Designing a nanobody against a Streptomyces anti-anti-sigma factor

The starting design is a 118-residue nanobody with no reliably predicted position on its target, an anti-anti-sigma factor from an unclassified Streptomyces.

Target sequence: MTDAPPARILRLSSTLIGPDALKITVRGELDVDSAPEFQDAVAEQLTAHAGLRSLHVDCGGLALCDSMGLSALLMVHRRTSTLGVRLHLEERPPALDRLLTVTGTLEHLTAPPVPPRLPLH

Starting design: QVQLVETGGGLVQAGGSLRLSCATSGFSISSRGMGWYRQAPGKERELVASINIYGSTNYADSVKGRFTISRDNAKNTISLEMNSLKPDDTAVYYCNIVYGKHLVEENWGQGTQVTVSS

The predicted pose of the binder on its target:
């Protein structure tokens, strides 16, 4: 059995998980070689799905995310923010959380919109 | 909660016709491009027909002129009219949202079997 893709090859899949919620699952390595493919895939989905309110990126299968992978996530975040689509980065491996922490991007990429906190209403 | 239910398959003689139907729930097809895929034994699933939100259609070369996709947004259904069927059209047929070329679709219905005998 030799036809399985190498674990490092970027593999993307998708499904609607609600009427206006799309999930993209990311497996493999997100780096300089694969970041353009990831960005293009997200852009294609945001164009193809009218009226999305949220995009959920399941990161549980990421084997690697380097600084170029981080740059791709930041660009995706900018695009979803411009379109009013809430980005959720889910199932983040510990290494990704560490990268986001040391670069100071964790809150930017993962904070929800200001939640309804008591008394700010 | 997103569900796709395919019906209308069956056994037909070569040259025959079938009409497949796909009932969807949990989302509105009016805001999504939709398609019919098929998977023959031992083969990868392939897109055979698609229809965008404006009604523009595309077909795989192997079915062009023989198959017609349509959408009924009010009923949340899509259909595939299959004419001049050939044994090579034998497959399980599935409907889904068309997610584009970069992604593999994750959520599938059970499909409907089409068998074309010679």
């Amino acid at each position: 059995m030799t036809d399985a893709p190498p674990a490092r090859i970027l593999r993307l899949s998708s499904t609607l998980i609600g009427p206006d919620a799309l999930k993209i699952t990311v497996r493999g390595e997100l780096d300089v070689d694969s970041a353009p493919e990831f960005q293009d895939a997200v852009a294609e989905q945001l164009t193809a799905h009218a009226g999305l309110r949220s995009l959920h990126v399941d990161c549980g299968g990421l084997a690697l995310c380097d600084s170029m992978g981080l740059s791709a996530l930041l660009m995706v975040h900018r695009r979803t923010s411009t379109l009013g689509v809430r980005l959720h980065l889910e199932e983040r491996p510990p290494a990704l959380d560490r990268l986001l922490t040391v670069t100071g991007t964790l809150e930017h990429l993962t904070a929800p919109p200001v939640p309804p906190r008591l008394p700010l209403h | 909660q997103v569900q796709l239910v395919e019906t209308g398959g069956g056994l037909v003689q070569a040259g025959g016709s079938l009409r497949l139907s796909c009932a969807t729930s949990g989302f509105s097809i009016s805001s999504r491009g939709m398609g019919w895929y098929r998977q023959a034994p031992g083969k990868e699933r392939e897109l055979v027909a698609s229809i965008n939100i404006y009604g523009s259609t595309n077909y795989a070369d192997s079915v062009k002129g023989r198959f017609t996709i349509s959408r009924d947004n009010a009923k949340n259904t899509i259909s595939l009219e299959m004419n001049s069927l050939k044994p090579d059209d034998t497959a399980v047929y599935y409907c889904n949202i068309v997610y584009g070329k970069h992604l593999v679709e994750e959520n599938w219905g059970q499909g409907t079997q089409v068998t074309v005998s010679s």

All structures and binding effects here are model predictions, so experiments might show something different. Residues are numbered sequentially along each chain, not by an antibody scheme, and belong to the binder unless marked as the target's. Each variant is built on the running best, initially the starting design.

Problem: Would G26→M with G100→R be expected to raise or lower binding?

Solution: Lower it, most likely. Replacing these CDR1 and CDR3 glycines adds bulk and restricts the backbone, but the binder still finds no clear site. Neither substitution is kept.

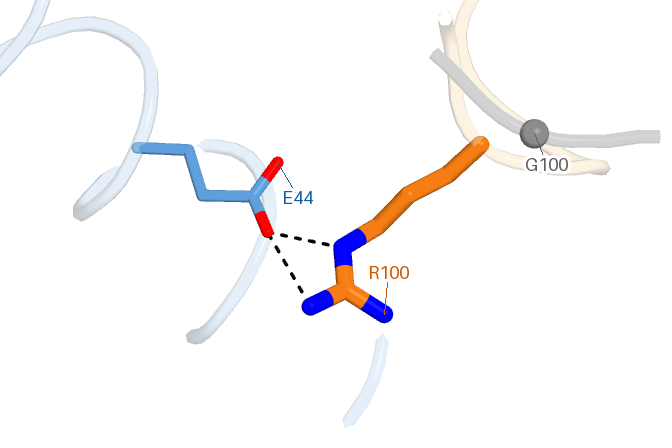
G100→R near target E44, with the old binder laid onto the new pose (old side chain gray, new orange, target residues blue). Only one of the repeated predictions is pictured each time, with dashes for its possible hydrogen bonds; some don't hold up in repeat predictions, and the text doesn't count them.

Problem: Would F27→Y with Y99→R hurt the binder's grip?

Solution: Yes, predicted binding weakens. CDR1 gains a hydroxyl and CDR3 trades a ring for a charge. With neither design reliably placed, contacts cannot explain why.

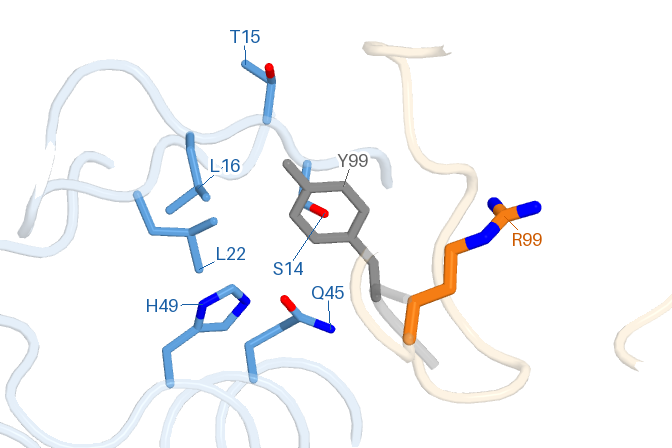
Y99→R amid target S14, T15, L16, L22, Q45 and H49.

Problem: Is V104→N predicted to strengthen or weaken binding?

Solution: Predicted to weaken it. This CDR3 position loses a hydrophobic, strand-favoring residue for a polar one, and the binder's placement stays uncertain.

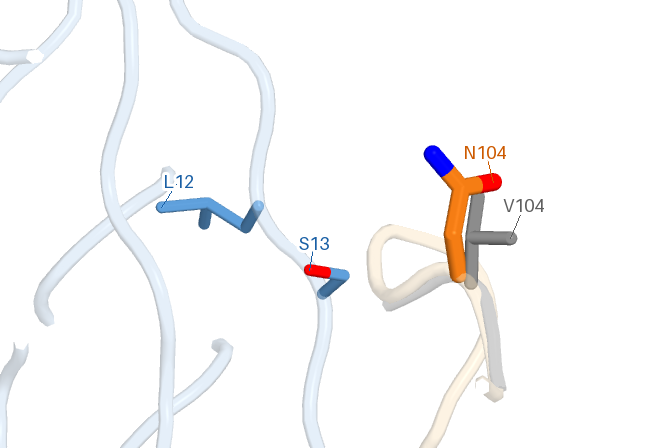
V104→N beside target L12 and S13.

Problem: Does E106→F strengthen the binder's hold?

Solution: No, modelled binding gets weaker. Exchanging a CDR3 acid for an aromatic ring yields no dependable interface, so the starting design stands.

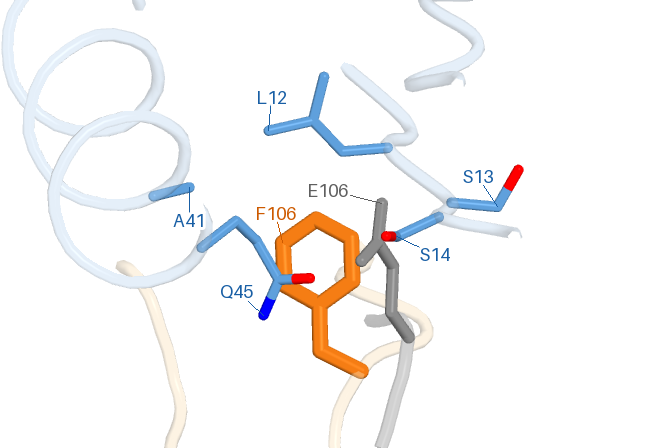
E106→F near target L12, S13, S14, A41 and Q45, with the old binder laid onto the new pose.

Problem: Does the variant with S31→N and G33→A hold the target more tightly?

Solution: Seemingly yes, by prediction, and it becomes the running best. The binder now has a defined pose. In CDR1, N31 rests against target loop residue A50 and hydrogen-bonds to its backbone through both side chain and backbone. A33 grazes target A48. Asparagine's longer reach may help anchor the loop, but neither substitution can be credited alone.

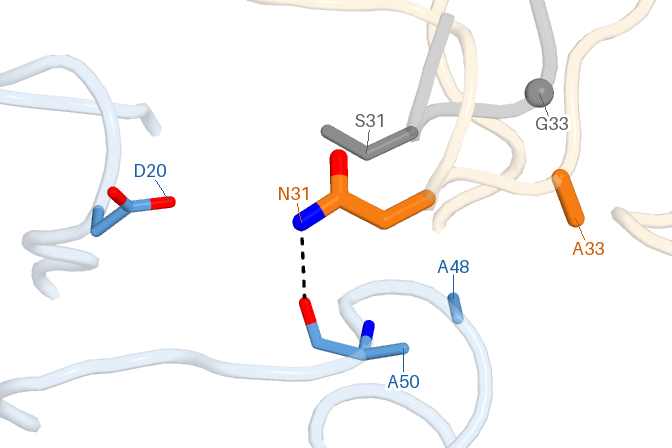
S31→N and G33→A with target D20, A48 and A50.

Problem: Relative to the running best, would V98→A be expected to raise or lower binding?

Solution: Lower it, most likely. Both residues only brush target A48, so contacts do not explain the loss. Valine may support the shape of CDR3.

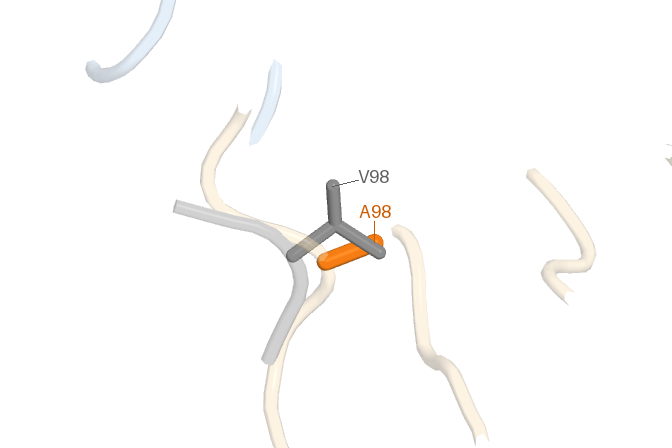
V98→A, with no target residue near enough to draw.

Problem: Would N31→S with G100→T hurt the binder's grip?

Solution: Yes, it is expected to weaken binding. The pose turns uncertain again. Serine lacks the amide that bonds to target A50, while threonine may crowd a spot where glycine skims target helix residues E44 and Q45. Either could be responsible.

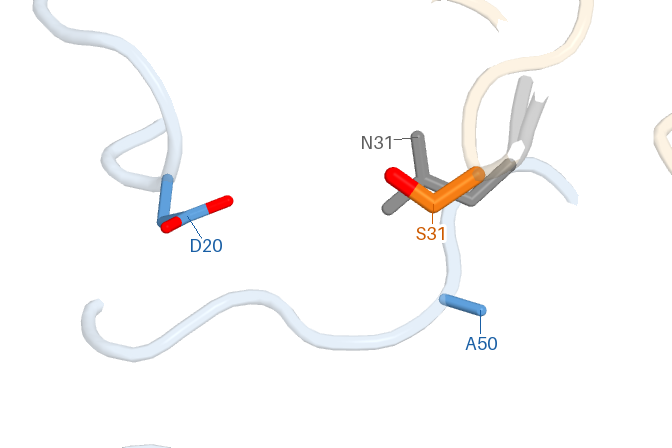
N31→S near target D20 and A50.

Problem: Is I53→T predicted to strengthen or weaken binding?

Solution: Predicted to weaken it. In CDR2, I53 lightly touches target A50, whereas threonine makes no consistent contact. Y99 gains packing against target S14 and L22, but N31 loses its packing and both hydrogen bonds with target A50. Isoleucine may therefore help position CDR1.

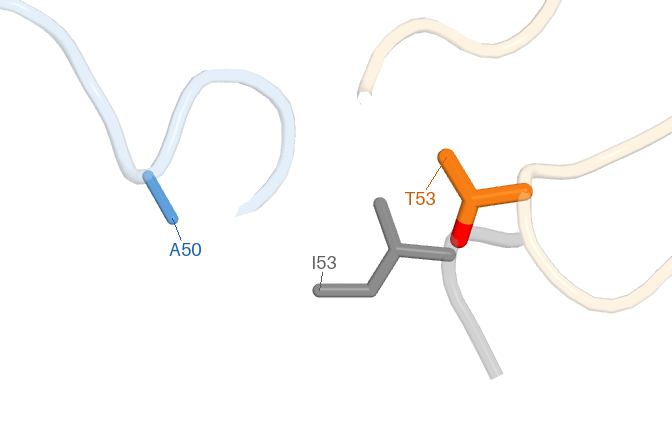
I53→T near target A50.

Problem: Does V104→W strengthen the binder's hold?

Solution: No, computed binding gets much weaker. V104 pairs its backbone with target strand residues L12 and S14, as in a β-sheet. With tryptophan, no clear pose remains, perhaps because the large ring disrupts that pairing.

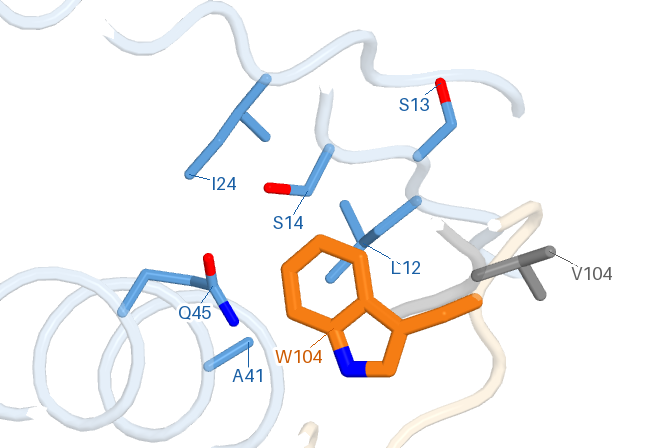
V104→W among target L12, S13, S14, I24, A41 and Q45.

Problem: Does the variant with G26→I and H102→R hold the target more tightly?

Solution: Seemingly not; its predicted grip loosens greatly. G26 grazes target P19, and H102 in CDR3 lies against target helix residues E37, D40 and A41. The variant has no settled placement, and this pair alone cannot show which larger side chain is responsible.

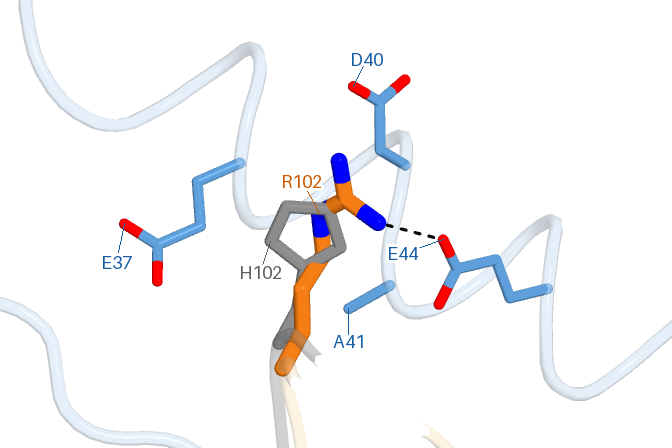
H102→R beside target E37, D40, A41 and E44.

Problem: Would F27→W with Y99→R be expected to raise or lower binding?

Solution: Lower it sharply, most likely. F27 packs against target L16, and the backbone of Y99 bonds to target Q45; the variant cannot be placed reliably. Tryptophan may be too bulky beside that leucine, or arginine may unsettle CDR3.

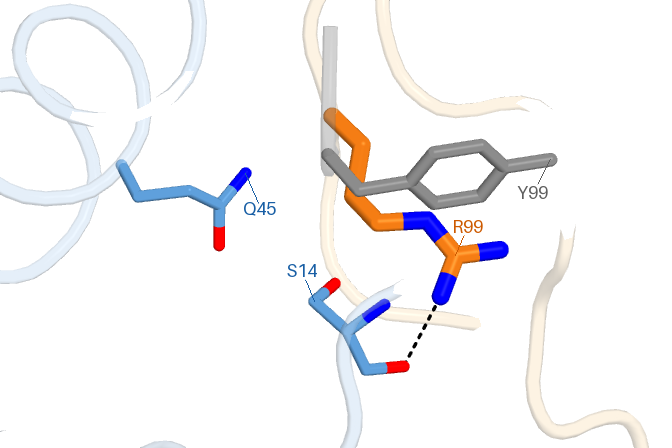
Y99→R near target S14 and Q45.

Problem: Would Y99→W with L103→T hurt the binder's grip?

Solution: Yes, predicted binding weakens. W99 keeps the backbone bond and adds packing against target S14, T15, L22, Q45 and H49. However, L103 spans the target's strand (L12 to S14) and helix (A41, Q45), while T103 reaches only the strand, hydrogen-bonding to target S14. Neighboring CDR3 contacts also shift. Losing that hydrophobic bridge may outweigh the added packing.

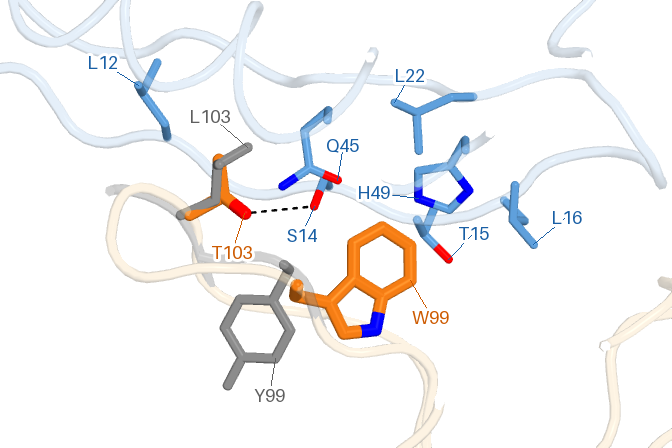
Y99→W and L103→T with target L12, S14, T15, L22, Q45 and H49.

Problem: Is R32→D predicted to strengthen or weaken binding?

Solution: Predicted to weaken it greatly. R32 in CDR1 forms a salt bridge with target D20, packs against target H49, and hydrogen-bonds to that histidine and the target P19 backbone. With aspartate the pose is lost, plausibly because it is too short and repels target D20.

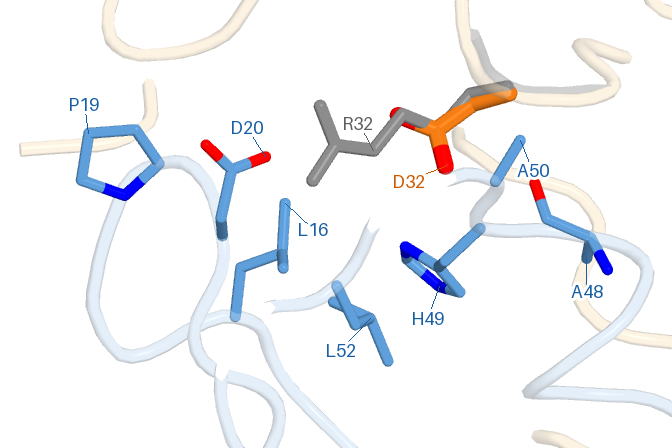
R32→D laid onto the earlier pose, near target L16, P19, D20, H49 and L52.

Problem: Does R32→Y with H102→R strengthen the binder's hold?

Solution: Yes, predicted binding strengthens greatly, and both substitutions are carried forward. Y32 gives up the salt bridge but packs among target L16, H49, G51 and L52 and hydrogen-bonds to the backbones of target P19 and G51. A ring tipped with a hydroxyl seems well suited to this mix of nonpolar side chains and exposed backbone.

Nearby, N31 trades its side-chain bond to target A50 for a backbone bond with target G51, while F27 and A33 gain packing on target P19 and A48, respectively. R102 rests on target E37 and A41. The contacts point toward Y32, though its effect is not isolated. Since arginine is tolerated here, G26→I becomes the likelier cause of the earlier loss.

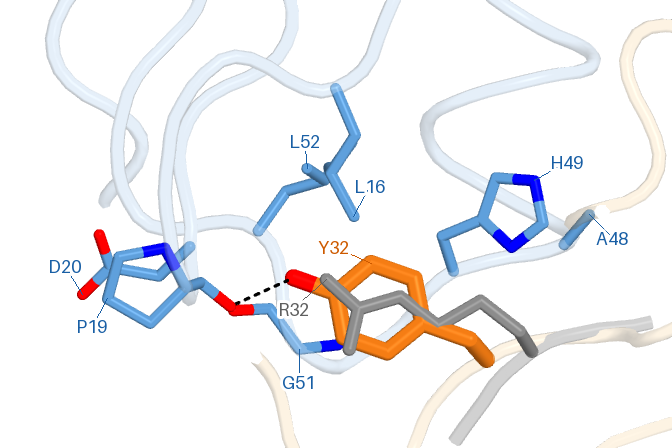
R32→Y among target L16, P19, D20, H49, G51 and L52.

Problem: Does the variant with G26→A and I97→P hold the target more tightly?

Solution: Seemingly not; its modelled grip loosens sharply. A26 still grazes target P19. I97 in CDR3 packs against target L16 and H49, but proline keeps only the leucine. Despite gains elsewhere in CDR3, V98 loses its backbone bond to target Q45, and N31 its packing on target A50. Proline may distort the loop, although A26 could contribute.

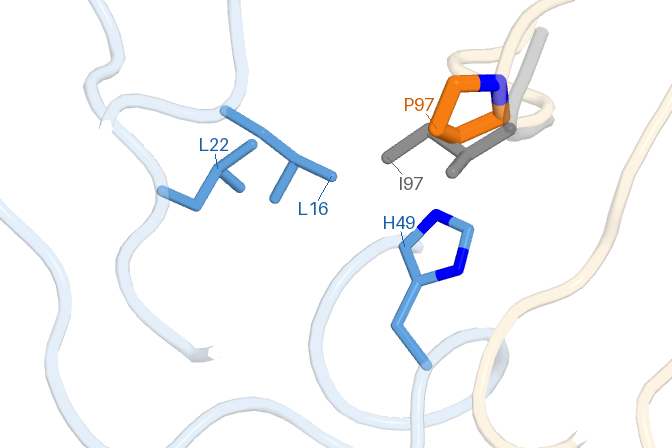
I97→P near target L16, L22 and H49.

Problem: Relative to the running best, would I97→Q be expected to raise or lower binding?

Solution: Lower it greatly, most likely. Isoleucine's packing against target L16 and H49 gives way to an uncertain pose, suggesting that a polar amide suits this largely nonpolar patch poorly.

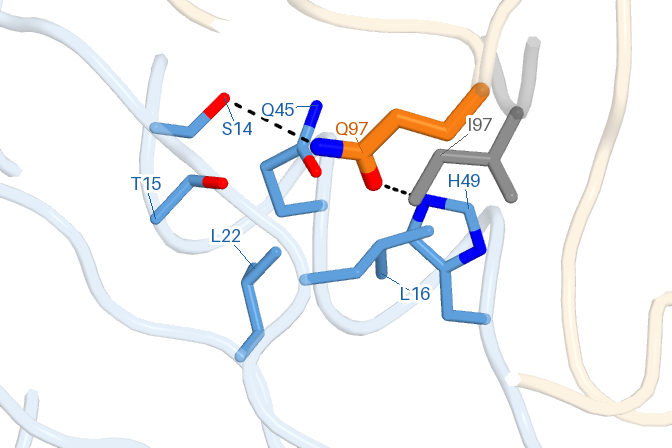
I97→Q amid target S14, T15, L16, L22, Q45 and H49.

Problem: Would E105→G hurt the binder's grip?

Solution: No, it is predicted to improve it, giving a new running best. E105 in CDR3 packs against and hydrogen-bonds to target T15. Glycine merely brushes target S14, and E106 takes over the packing on target T15. Added flexibility may let the loop settle better along the target strand.

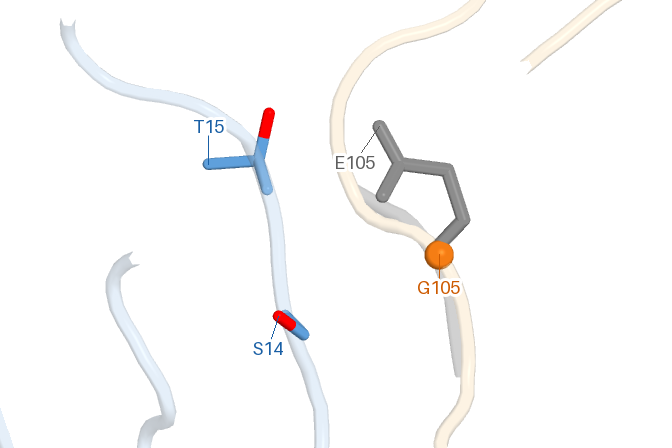
E105→G beside target S14 and T15.

Problem: Is A33→G with R102→H predicted to strengthen or weaken binding?

Solution: Neither; predicted binding stays about the same, and the running best stands. G33 loses packing on target A48 but keeps backbone bonds to target A48 and H49. In the running best, R102 now forms salt bridges with target D40 and E44; histidine loses these but retains the packing. A new salt bridge between E106 and target K23 may compensate.

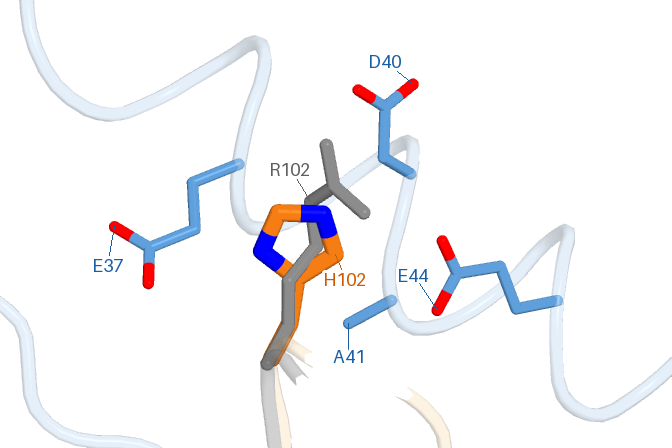
R102→H beside target E37, D40, A41 and E44.

Problem: Does I53→L with R102→A strengthen the binder's hold?

Solution: No, computed binding stays roughly where it was, and neither substitution is kept. Leucine brushes target A48 and A50 just as isoleucine does. A102 touches only target E37, suggesting that arginine's salt bridges add little, as is common on protein surfaces.

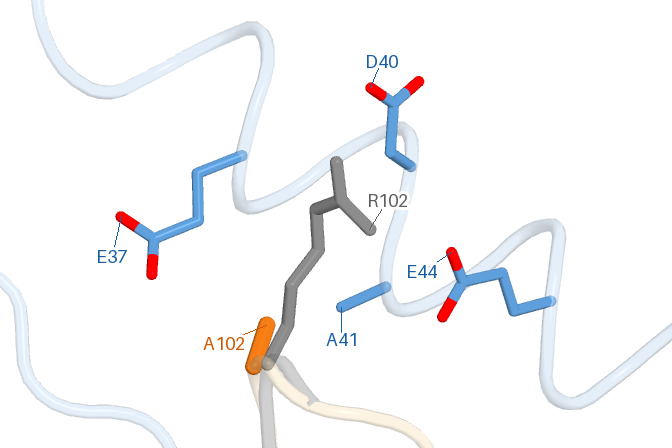
R102→A beside target E37, D40, A41 and E44.

The best design overall carries S31→N, R32→Y, G33→A, H102→R and E105→G. It has a confidently modelled interface and is predicted to bind far better than the start.

Final design: QVQLVETGGGLVQAGGSLRLSCATSGFSISNYAMGWYRQAPGKERELVASINIYGSTNYADSVKGRFTISRDNAKNTISLEMNSLKPDDTAVYYCNIVYGKRLVGENWGQGTQVTVSS

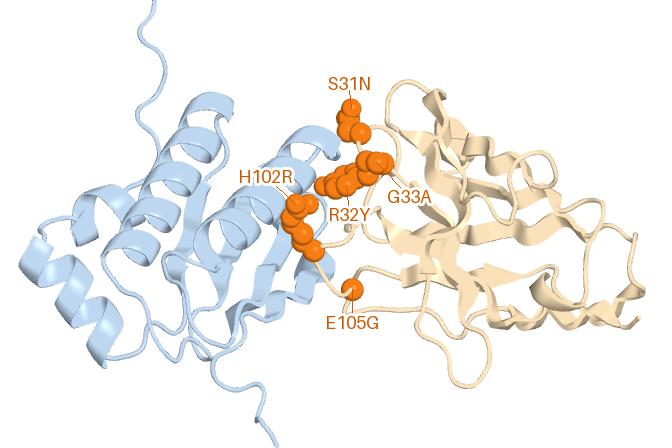
The final complex, with the target pale blue, the binder pale orange and side chains that differ from the start as orange spheres.

The predictions favor a binder that holds this target through CDR1 and CDR3, combining backbone hydrogen bonds with nonpolar packing. In CDR1, they favor asparagine at 31 and a small residue at 33 along the target backbone from A48 to G51, tyrosine at 32 between the target's loops, and phenylalanine at 27 against target L16 and P19.

In CDR3, they favor isoleucine at 97 against target L16 and H49, with V98 and Y99 presenting their backbones to target Q45, and leucine at 103 bridging strand and helix. V104 and E106 pair with the target strand, with glycine preferred to glutamate between them. Position 102 appears tolerant despite its acidic surroundings, and 53 seems to accept isoleucine or leucine.

The predictions argue against aspartate at 32, polar replacements at 53 or 97, alanine at 98 and a bulky ring at 104. Proline at 97, threonine at 103, arginine at 99 and replacements for G26, F27 or G100 also look unfavorable, though that evidence comes only from paired substitutions.